# A helical minibinder on the 3'-phosphoesterase domain of DNA ligase D

The surface this binder covers is a patch of β-strands bordered by loops, with aliphatic side chains and prolines alongside a histidine, a glutamine and some basic residues. It belongs to a DNA ligase D 3'-phosphoesterase domain-containing protein from Actinomycetota. The binder is a helical miniprotein of 64 residues.

Target sequence: MAAFVLHDHRKPRPHFDLRLEQDGVLRSWAVPKGLPVDPDENRLAISVPDHDLDHLTYSDEDKSIADIGTWTEEDRTERRFVFTLHGRTDDRRYAMIRTPQGWLLHLMSDQDG

Starting binder: SLAALYYAISYIMSLPEEIMKKALKKLYDSLSKEDRKRFYVFLMEMADDDDKELIEFIKKNFGQ

The binder's helix 1 runs from target Val48 and Pro49, across Ala30, Pro32 and Ile46, to the loop carrying Pro12 and Arg13. Helix 3 runs from target Pro100 and Gln101, over Leu44, toward Pro32 and Lys33.

All structures here are models, and every gain, loss or preservation of binding is computed rather than measured. Each variant is made from the best design so far, which I call the parent sequence.

## Helix 1 and the adjoining loops

L15Y leaves the predicted affinity about level. Binder position 15 lies in the loop after helix 1, where neither leucine nor tyrosine keeps hold of the target, so the new ring apparently has nothing to work with. The parent sequence keeps Leu15.

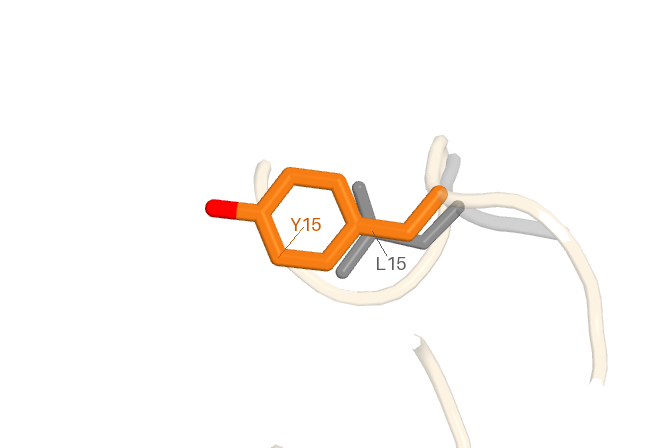
L15Y, with the old side chain gray and the new one orange; target residues, blue in close-ups, are too distant to appear here. Only one of the repeated predictions is pictured each time, with dashes for its possible hydrogen bonds; only those that persist from model to model count as bonds in the text.

Relative to the parent sequence, Y6W/I9V/V41T weakens the modelled association. Binder Trp6 keeps the tyrosine's contacts with target Ala30, Pro32 and Ile46 and adds His15. Position 9 has no lasting contact either way. On helix 3, Thr41 meets target Gln101 as valine does, but the neighbouring Phe42 loses touch with that glutamine. With the mutations arriving together I cannot assign the loss to any one, and none is kept.

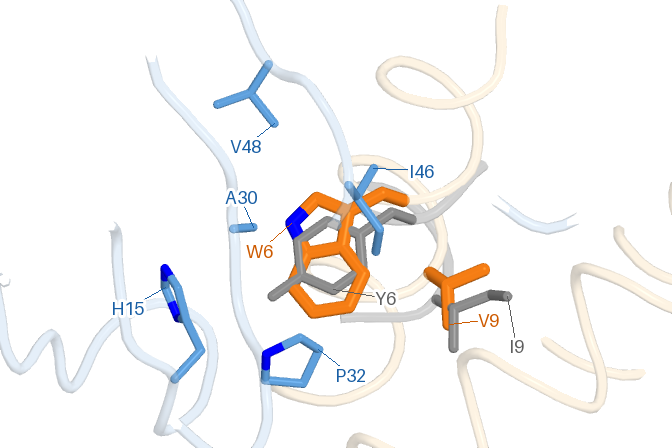
Y6W and I9V with target His15, Ala30, Pro32, Ile46 and Val48.

The Y6I variant is predicted to bind far less strongly. Binder Tyr6 lies across target Ala30, Pro32 and Ile46, whereas with isoleucine the binder cannot be placed reliably at all. A short, β-branched side chain probably cannot cover the surface that an aromatic ring does.

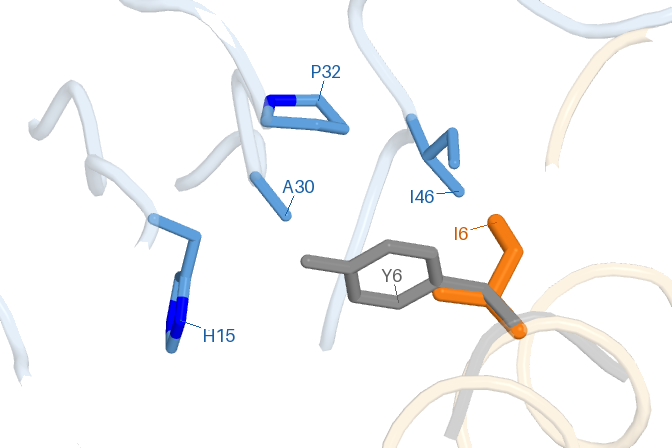
Y6I laid onto the earlier design's pose, with target His15, Ala30, Pro32 and Ile46.

The L2K form is also expected to grip the target far less tightly. Binder Leu2, at the start of helix 1, only grazes target Ile46, Pro100, Gln101 and Gly102, yet lysine leaves no trustworthy bound arrangement. Such light contacts hardly explain the loss; perhaps a charge here disturbs the binder's own packing. The starting design remains the parent sequence.

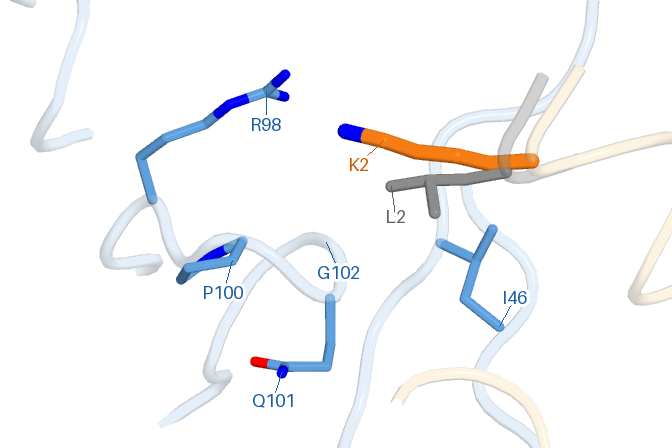
L2K with target Ile46, Arg98, Pro100, Gln101 and Gly102.

If the binder carries S10L/S14G/A47V, it is predicted to bind more strongly. On helix 1, Ser10 only brushes target Pro12 and Arg13, while Leu10 settles against Pro12 and His15. Gly14 gives up most of the serine's contact with that proline. In the loop after helix 3, Val47 makes a backbone hydrogen bond to target Lys33, and binder Met46 loses its own to target Arg13. The added nonpolar cover at position 10 is an attractive explanation, though this variant does not isolate it. All three mutations enter the parent sequence.

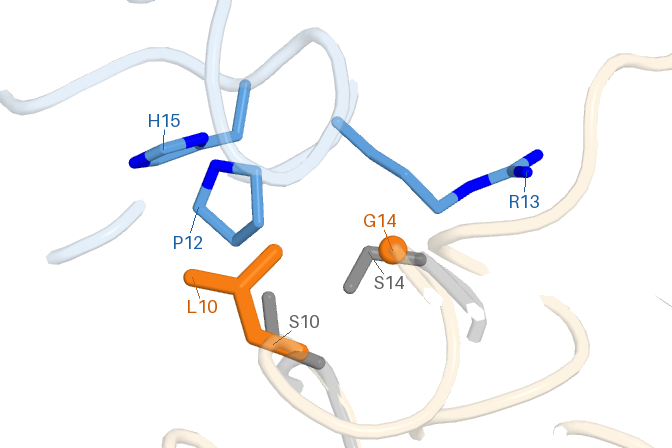
S10L and S14G with target Pro12, Arg13 and His15.

## Along helix 3

R38M comes out weaker than the parent sequence in the calculation. Binder Arg38 lies against target Gln101 and hydrogen bonds to the backbone of target Pro100. Methionine preserves the packing but has no side-chain donor, and binder Phe42 also slips off Gln101. I infer that the arginine's hydrogen bond helps seat this end of the helix, and Arg38 stays.

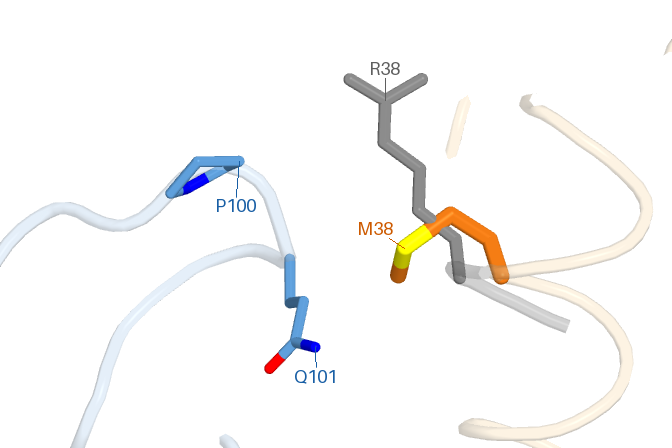
R38M with target Pro100 and Gln101.

M46L moves the predicted affinity up. At the far end of helix 3, Met46 only skims target Arg13 and Pro32, whereas leucine rests properly on Pro32. A compact, less flexible aliphatic side chain plausibly fits the proline ring at a lower entropic cost. Leu46 is carried forward.

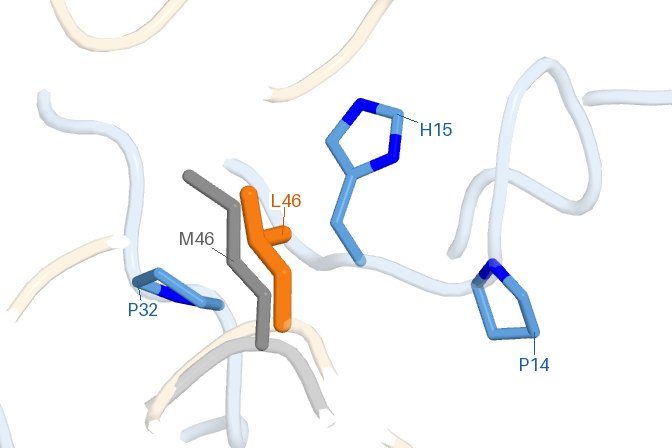
M46L with target Pro14, His15 and Pro32.

Relative to this new parent sequence, L46W greatly weakens the computed association. Tryptophan reaches both Arg13 and Pro32 of the target, and binder Met13 gains a backbone hydrogen bond to Arg13, but binder Val47 loses its bond to target Lys33. The indole may be too bulky to fit without shifting its surroundings. Leucine stays.

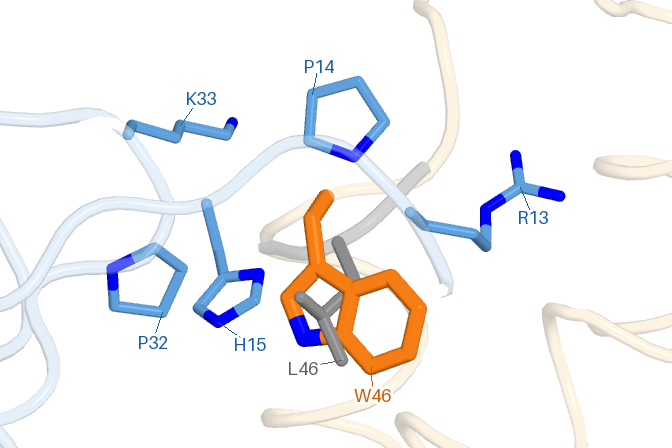
L46W with target Arg13, Pro14, His15, Pro32 and Lys33.

The V41F/M44E/E45T variant is expected to bind much less strongly. Binder Phe41 adds target Leu44 to the valine's contact with Gln101, while binder Glu44 loses the methionine's faint touch on target Lys33. Thr45 retains the glutamate's packing against target Pro32 and Leu44 and its backbone hydrogen bond to Lys33, and now leans on that lysine too. Elsewhere, binder Arg38 comes off Gln101 and binder Asp49 loses its salt bridge to Lys33. Those losses may outweigh the local gains, but the responsible mutation is unclear and the set is dropped.

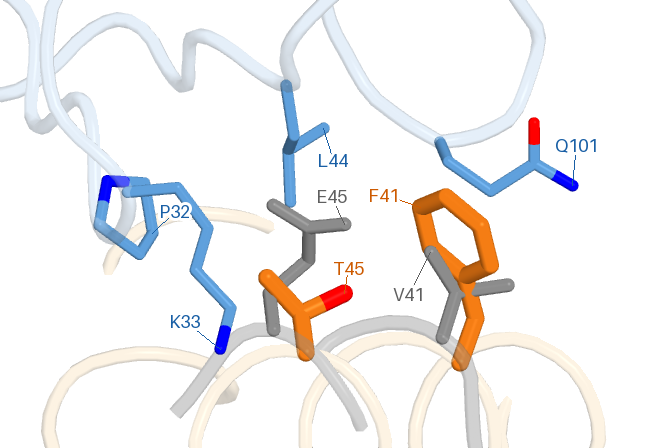
E45T and V41F with target Pro32, Lys33, Leu44 and Gln101.

## The contact faces of helices 1 and 3

The L2F/L10R/F42N form grips far less tightly in the model. Binder Phe2 turns the leucine's glancing contact into real packing against target Pro100, Gln101 and Gly102. Arg10 still covers target Pro12 and His15 and adds a hydrogen bond to the histidine. Asn42, however, scarcely reaches target Leu44 and Ile46, which Phe42 covers along with Gln101. Removing a ring from this hydrophobic patch is my main suspect, although the other mutations could contribute. None is retained.

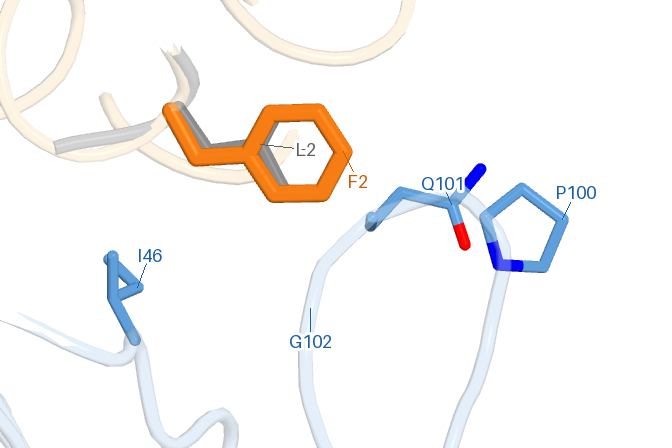
L2F with target Ile46, Pro100, Gln101 and Gly102.

With Y11I, the binder is predicted to bind about as strongly as before. Tyr11 on helix 1 rests against target Pro12, which isoleucine hardly reaches, and binder Met13 picks up a backbone hydrogen bond to target Arg13. Either the ring's contact is worth little or the changes offset each other. The parent sequence keeps Tyr11.

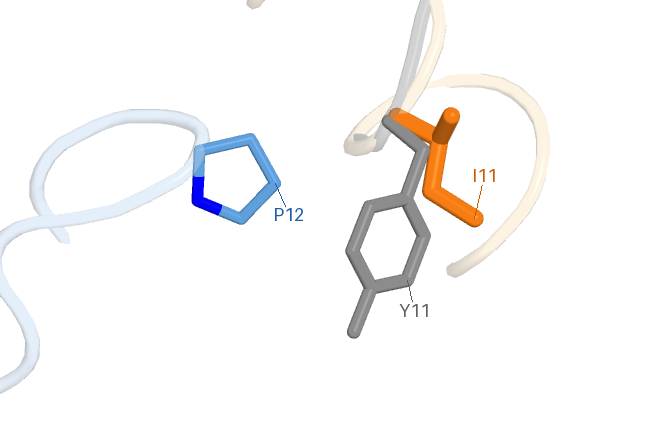
Y11I with target Pro12.

## Over target Pro32 and its neighbours

Set against the parent sequence, E45F is computed to be far weaker. Glu45 on helix 3 lies against target Pro32 and Leu44 and makes a backbone hydrogen bond to Lys33. Phenylalanine keeps that bond but leaves the proline, lying instead against target Lys33, Arg43 and Leu44. The ring seems unable to occupy the place taken by the glutamate's slender stem, and it is not adopted.

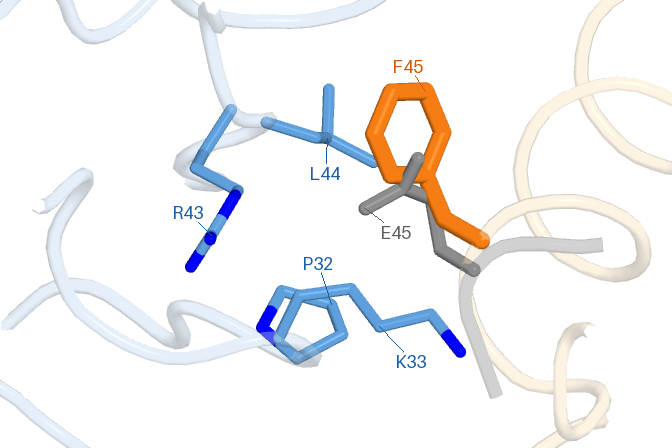
E45F with target Pro32, Lys33, Arg43 and Leu44.

E45K sends the predicted affinity down. Lysine reproduces the glutamate's packing against target Pro32 and Leu44 and the backbone bond to Lys33, which may be why it costs less than phenylalanine. The contacts do not account for the loss, though a positive charge beside target Lys33 is a reasonable guess. Glu45 remains.

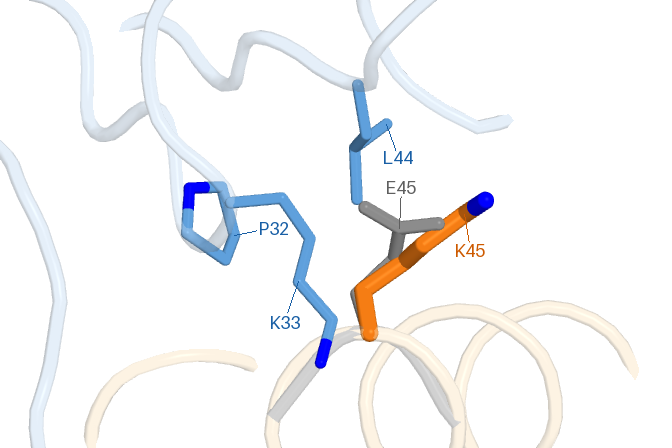
E45K with target Pro32, Lys33 and Leu44.

Relative to the parent sequence, Y6W strengthens the predicted association. The indole covers target Ala30, Pro32 and Ile46, as tyrosine does, and extends to His15. Binder Met13 gains its backbone hydrogen bond to target Arg13, while target Lys33 loses both the backbone bond from binder Val47 and the salt bridge from Asp49. The broader aromatic surface apparently more than pays for them, and Trp6 is carried forward.

The same mutation is part of the unfavorable Y6W/I9V/V41T. That loss therefore probably comes from its companions, unless tryptophan helps only alongside the mutations acquired since.

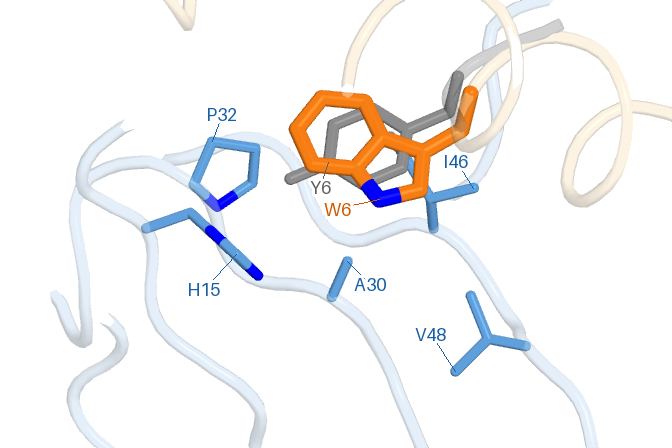
Y6W with target His15, Ala30, Pro32, Ile46 and Val48.

## Around target Pro12, Arg13 and His15

The L10A variant is predicted to bind much less strongly. Binder Leu10 spans target Pro12 and His15, while alanine just reaches the proline, and binder Tyr11 loses its contact there too. Binder Tyr7 gains target Pro49 and the salt bridge from Asp49 to target Lys33 returns, evidently without compensating. This single mutation supports the idea that leucine's nonpolar bulk matters here, and Leu10 stays.

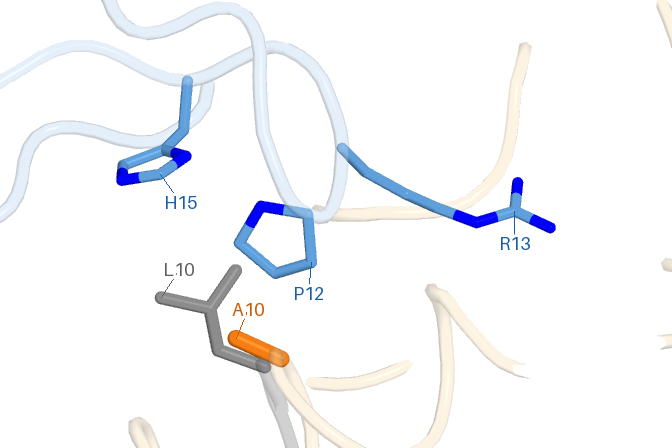
L10A with target Pro12, Arg13 and His15.

The Y7L/L10M/V47E form has a far looser modelled grip. Binder position 7 trades target Val48 for Pro49, and Met10 keeps the leucine's partners. Where Val47 makes only marginal contact, Glu47 forms a salt bridge with target Arg13 and a backbone hydrogen bond to Lys33. Meanwhile helix 1 loses packing along its length: Ala3 from target Val48, Trp6 from target His15 and Tyr11 from target Pro12. This suggests a less well seated helix, though no single mutation can be blamed. The parent sequence is unchanged.

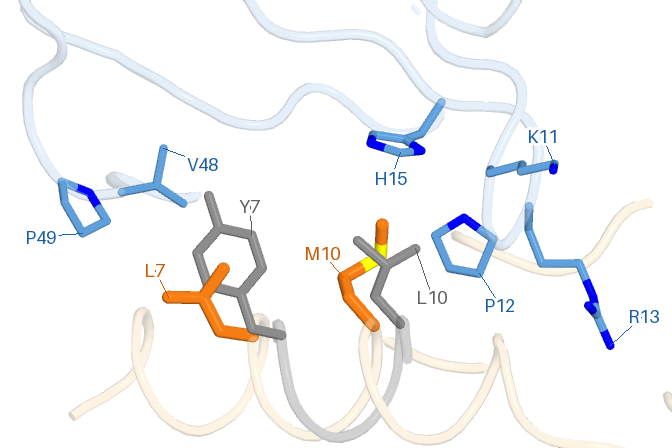
L10M and Y7L with target Lys11, Pro12, Arg13, His15, Val48 and Pro49.

If the binder takes M13E, it is expected to bind far less strongly. Met13 on helix 1 lies along target Arg13 and makes a backbone hydrogen bond to it. Glutamate keeps the packing but exchanges that bond for a salt bridge, and binder Val47 and Asp49 regain their links to target Lys33. On contacts alone I would not anticipate a large loss. Possibly the salt bridge does not repay the cost of desolvating a carboxylate where methionine sits comfortably. Met13 is retained.

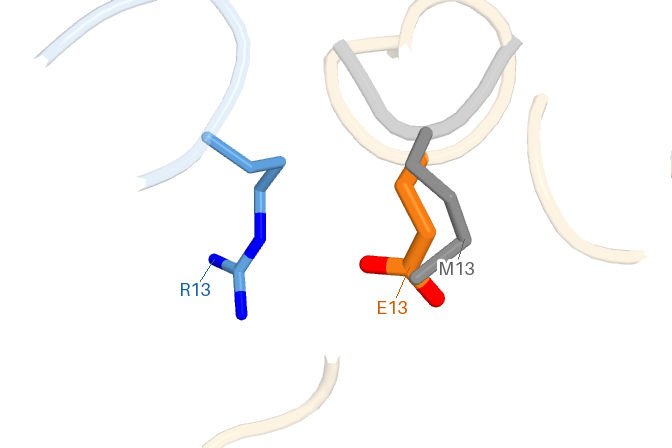
M13E with target Arg13.

## Across the strands at target Ile46

W6Y/F42M/L46M is far weaker than the parent sequence by prediction. Binder Tyr6 gives up target His15, and Met42 holds only target Ile46, losing Leu44 and Gln101. Binder position 46 makes only light contact in this background, as either leucine or methionine. Binder Glu45 swaps its backbone bond to target Lys33 for a hydrogen bond to the backbone of Leu44, and the binder's Asp49 salt bridge returns. Two of these mutations reverse earlier gains, so the separate cost of F42M is unknown. The set is discarded.

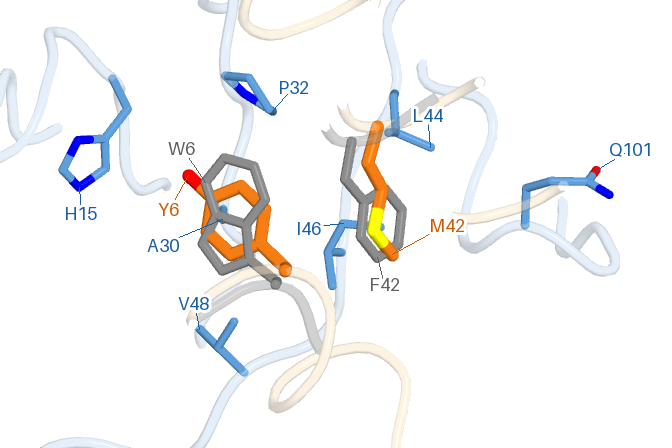
W6Y and F42M with target His15, Ala30, Pro32, Leu44, Ile46, Val48 and Gln101.

W6Y/L10Y/F42Y takes the predicted affinity sharply down. The tyrosines preserve the existing packing and add hydrogen bonds: binder Tyr6 to target His15, Tyr10 to the backbone of target Lys11 and Arg13, and Tyr42 to the backbone of target Gln101. Tyr10 also lies against that arginine, and binder Asp49 again pairs with target Lys33. The contacts offer no obvious reason for the drop. Losing the indole probably contributes, and hydroxyls that give up water to bond with the target may gain little. None of these mutations is kept.

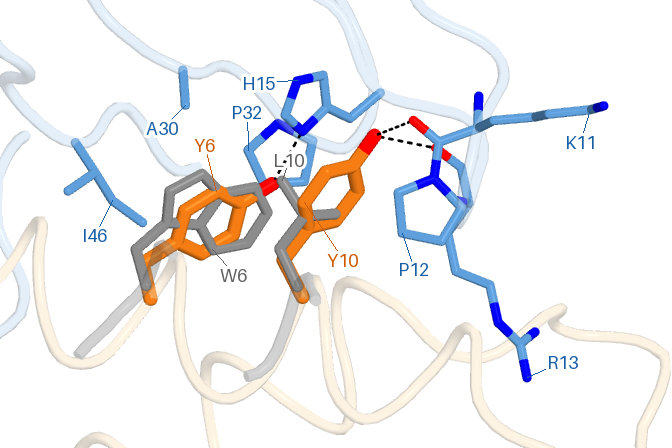
W6Y and L10Y with target Lys11, Pro12, Arg13, His15, Ala30, Pro32 and Ile46.

## The interface as a whole

The best design carries Y6W/S10L/S14G/M46L/A47V. Its predicted binding is far better than that of the starting sequence, and its interface is modelled with confidence.

Final binder: SLAALWYAILYIMGLPEEIMKKALKKLYDSLSKEDRKRFYVFLMELVDDDDKELIEFIKKNFGQ

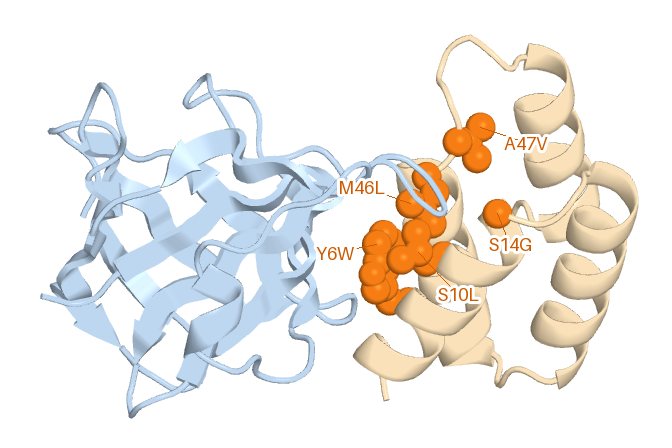
The final complex, with the target pale blue, the binder pale orange and side chains that differ from the start shown as orange spheres.

The predictions favor well-fitted nonpolar cover of the target's strands and prolines. The clearest cases are a large aromatic at binder position 6, preferably tryptophan, over target His15, Ala30, Pro32 and Ile46, and leucine at position 10 against target Pro12 and His15. At binder position 46, leucine is preferred to methionine or tryptophan. Binder Phe42 over target Leu44 and Ile46 also looks important, though it is only ever replaced alongside other mutations.

Around this center, the models favor binder Met13 against target Arg13, Arg38 bonded to the backbone of target Pro100, and Glu45 beside target Pro32 and Lys33. Binder Ala3 and Tyr7 on target Val48, and Val41 on target Gln101, extend the interface but are not tested alone. Binder positions 11 and 15 tolerate the substitutions tried.

In the binder, the predictions argue against isoleucine at 6, alanine at 10, lysine at 2 or 45, glutamate at 13, methionine at 38, and bulky rings at 45 or 46. They also give little reason to pursue polar contacts for their own sake, since several variants gain hydrogen bonds or salt bridges and are still computed to bind much more weakly.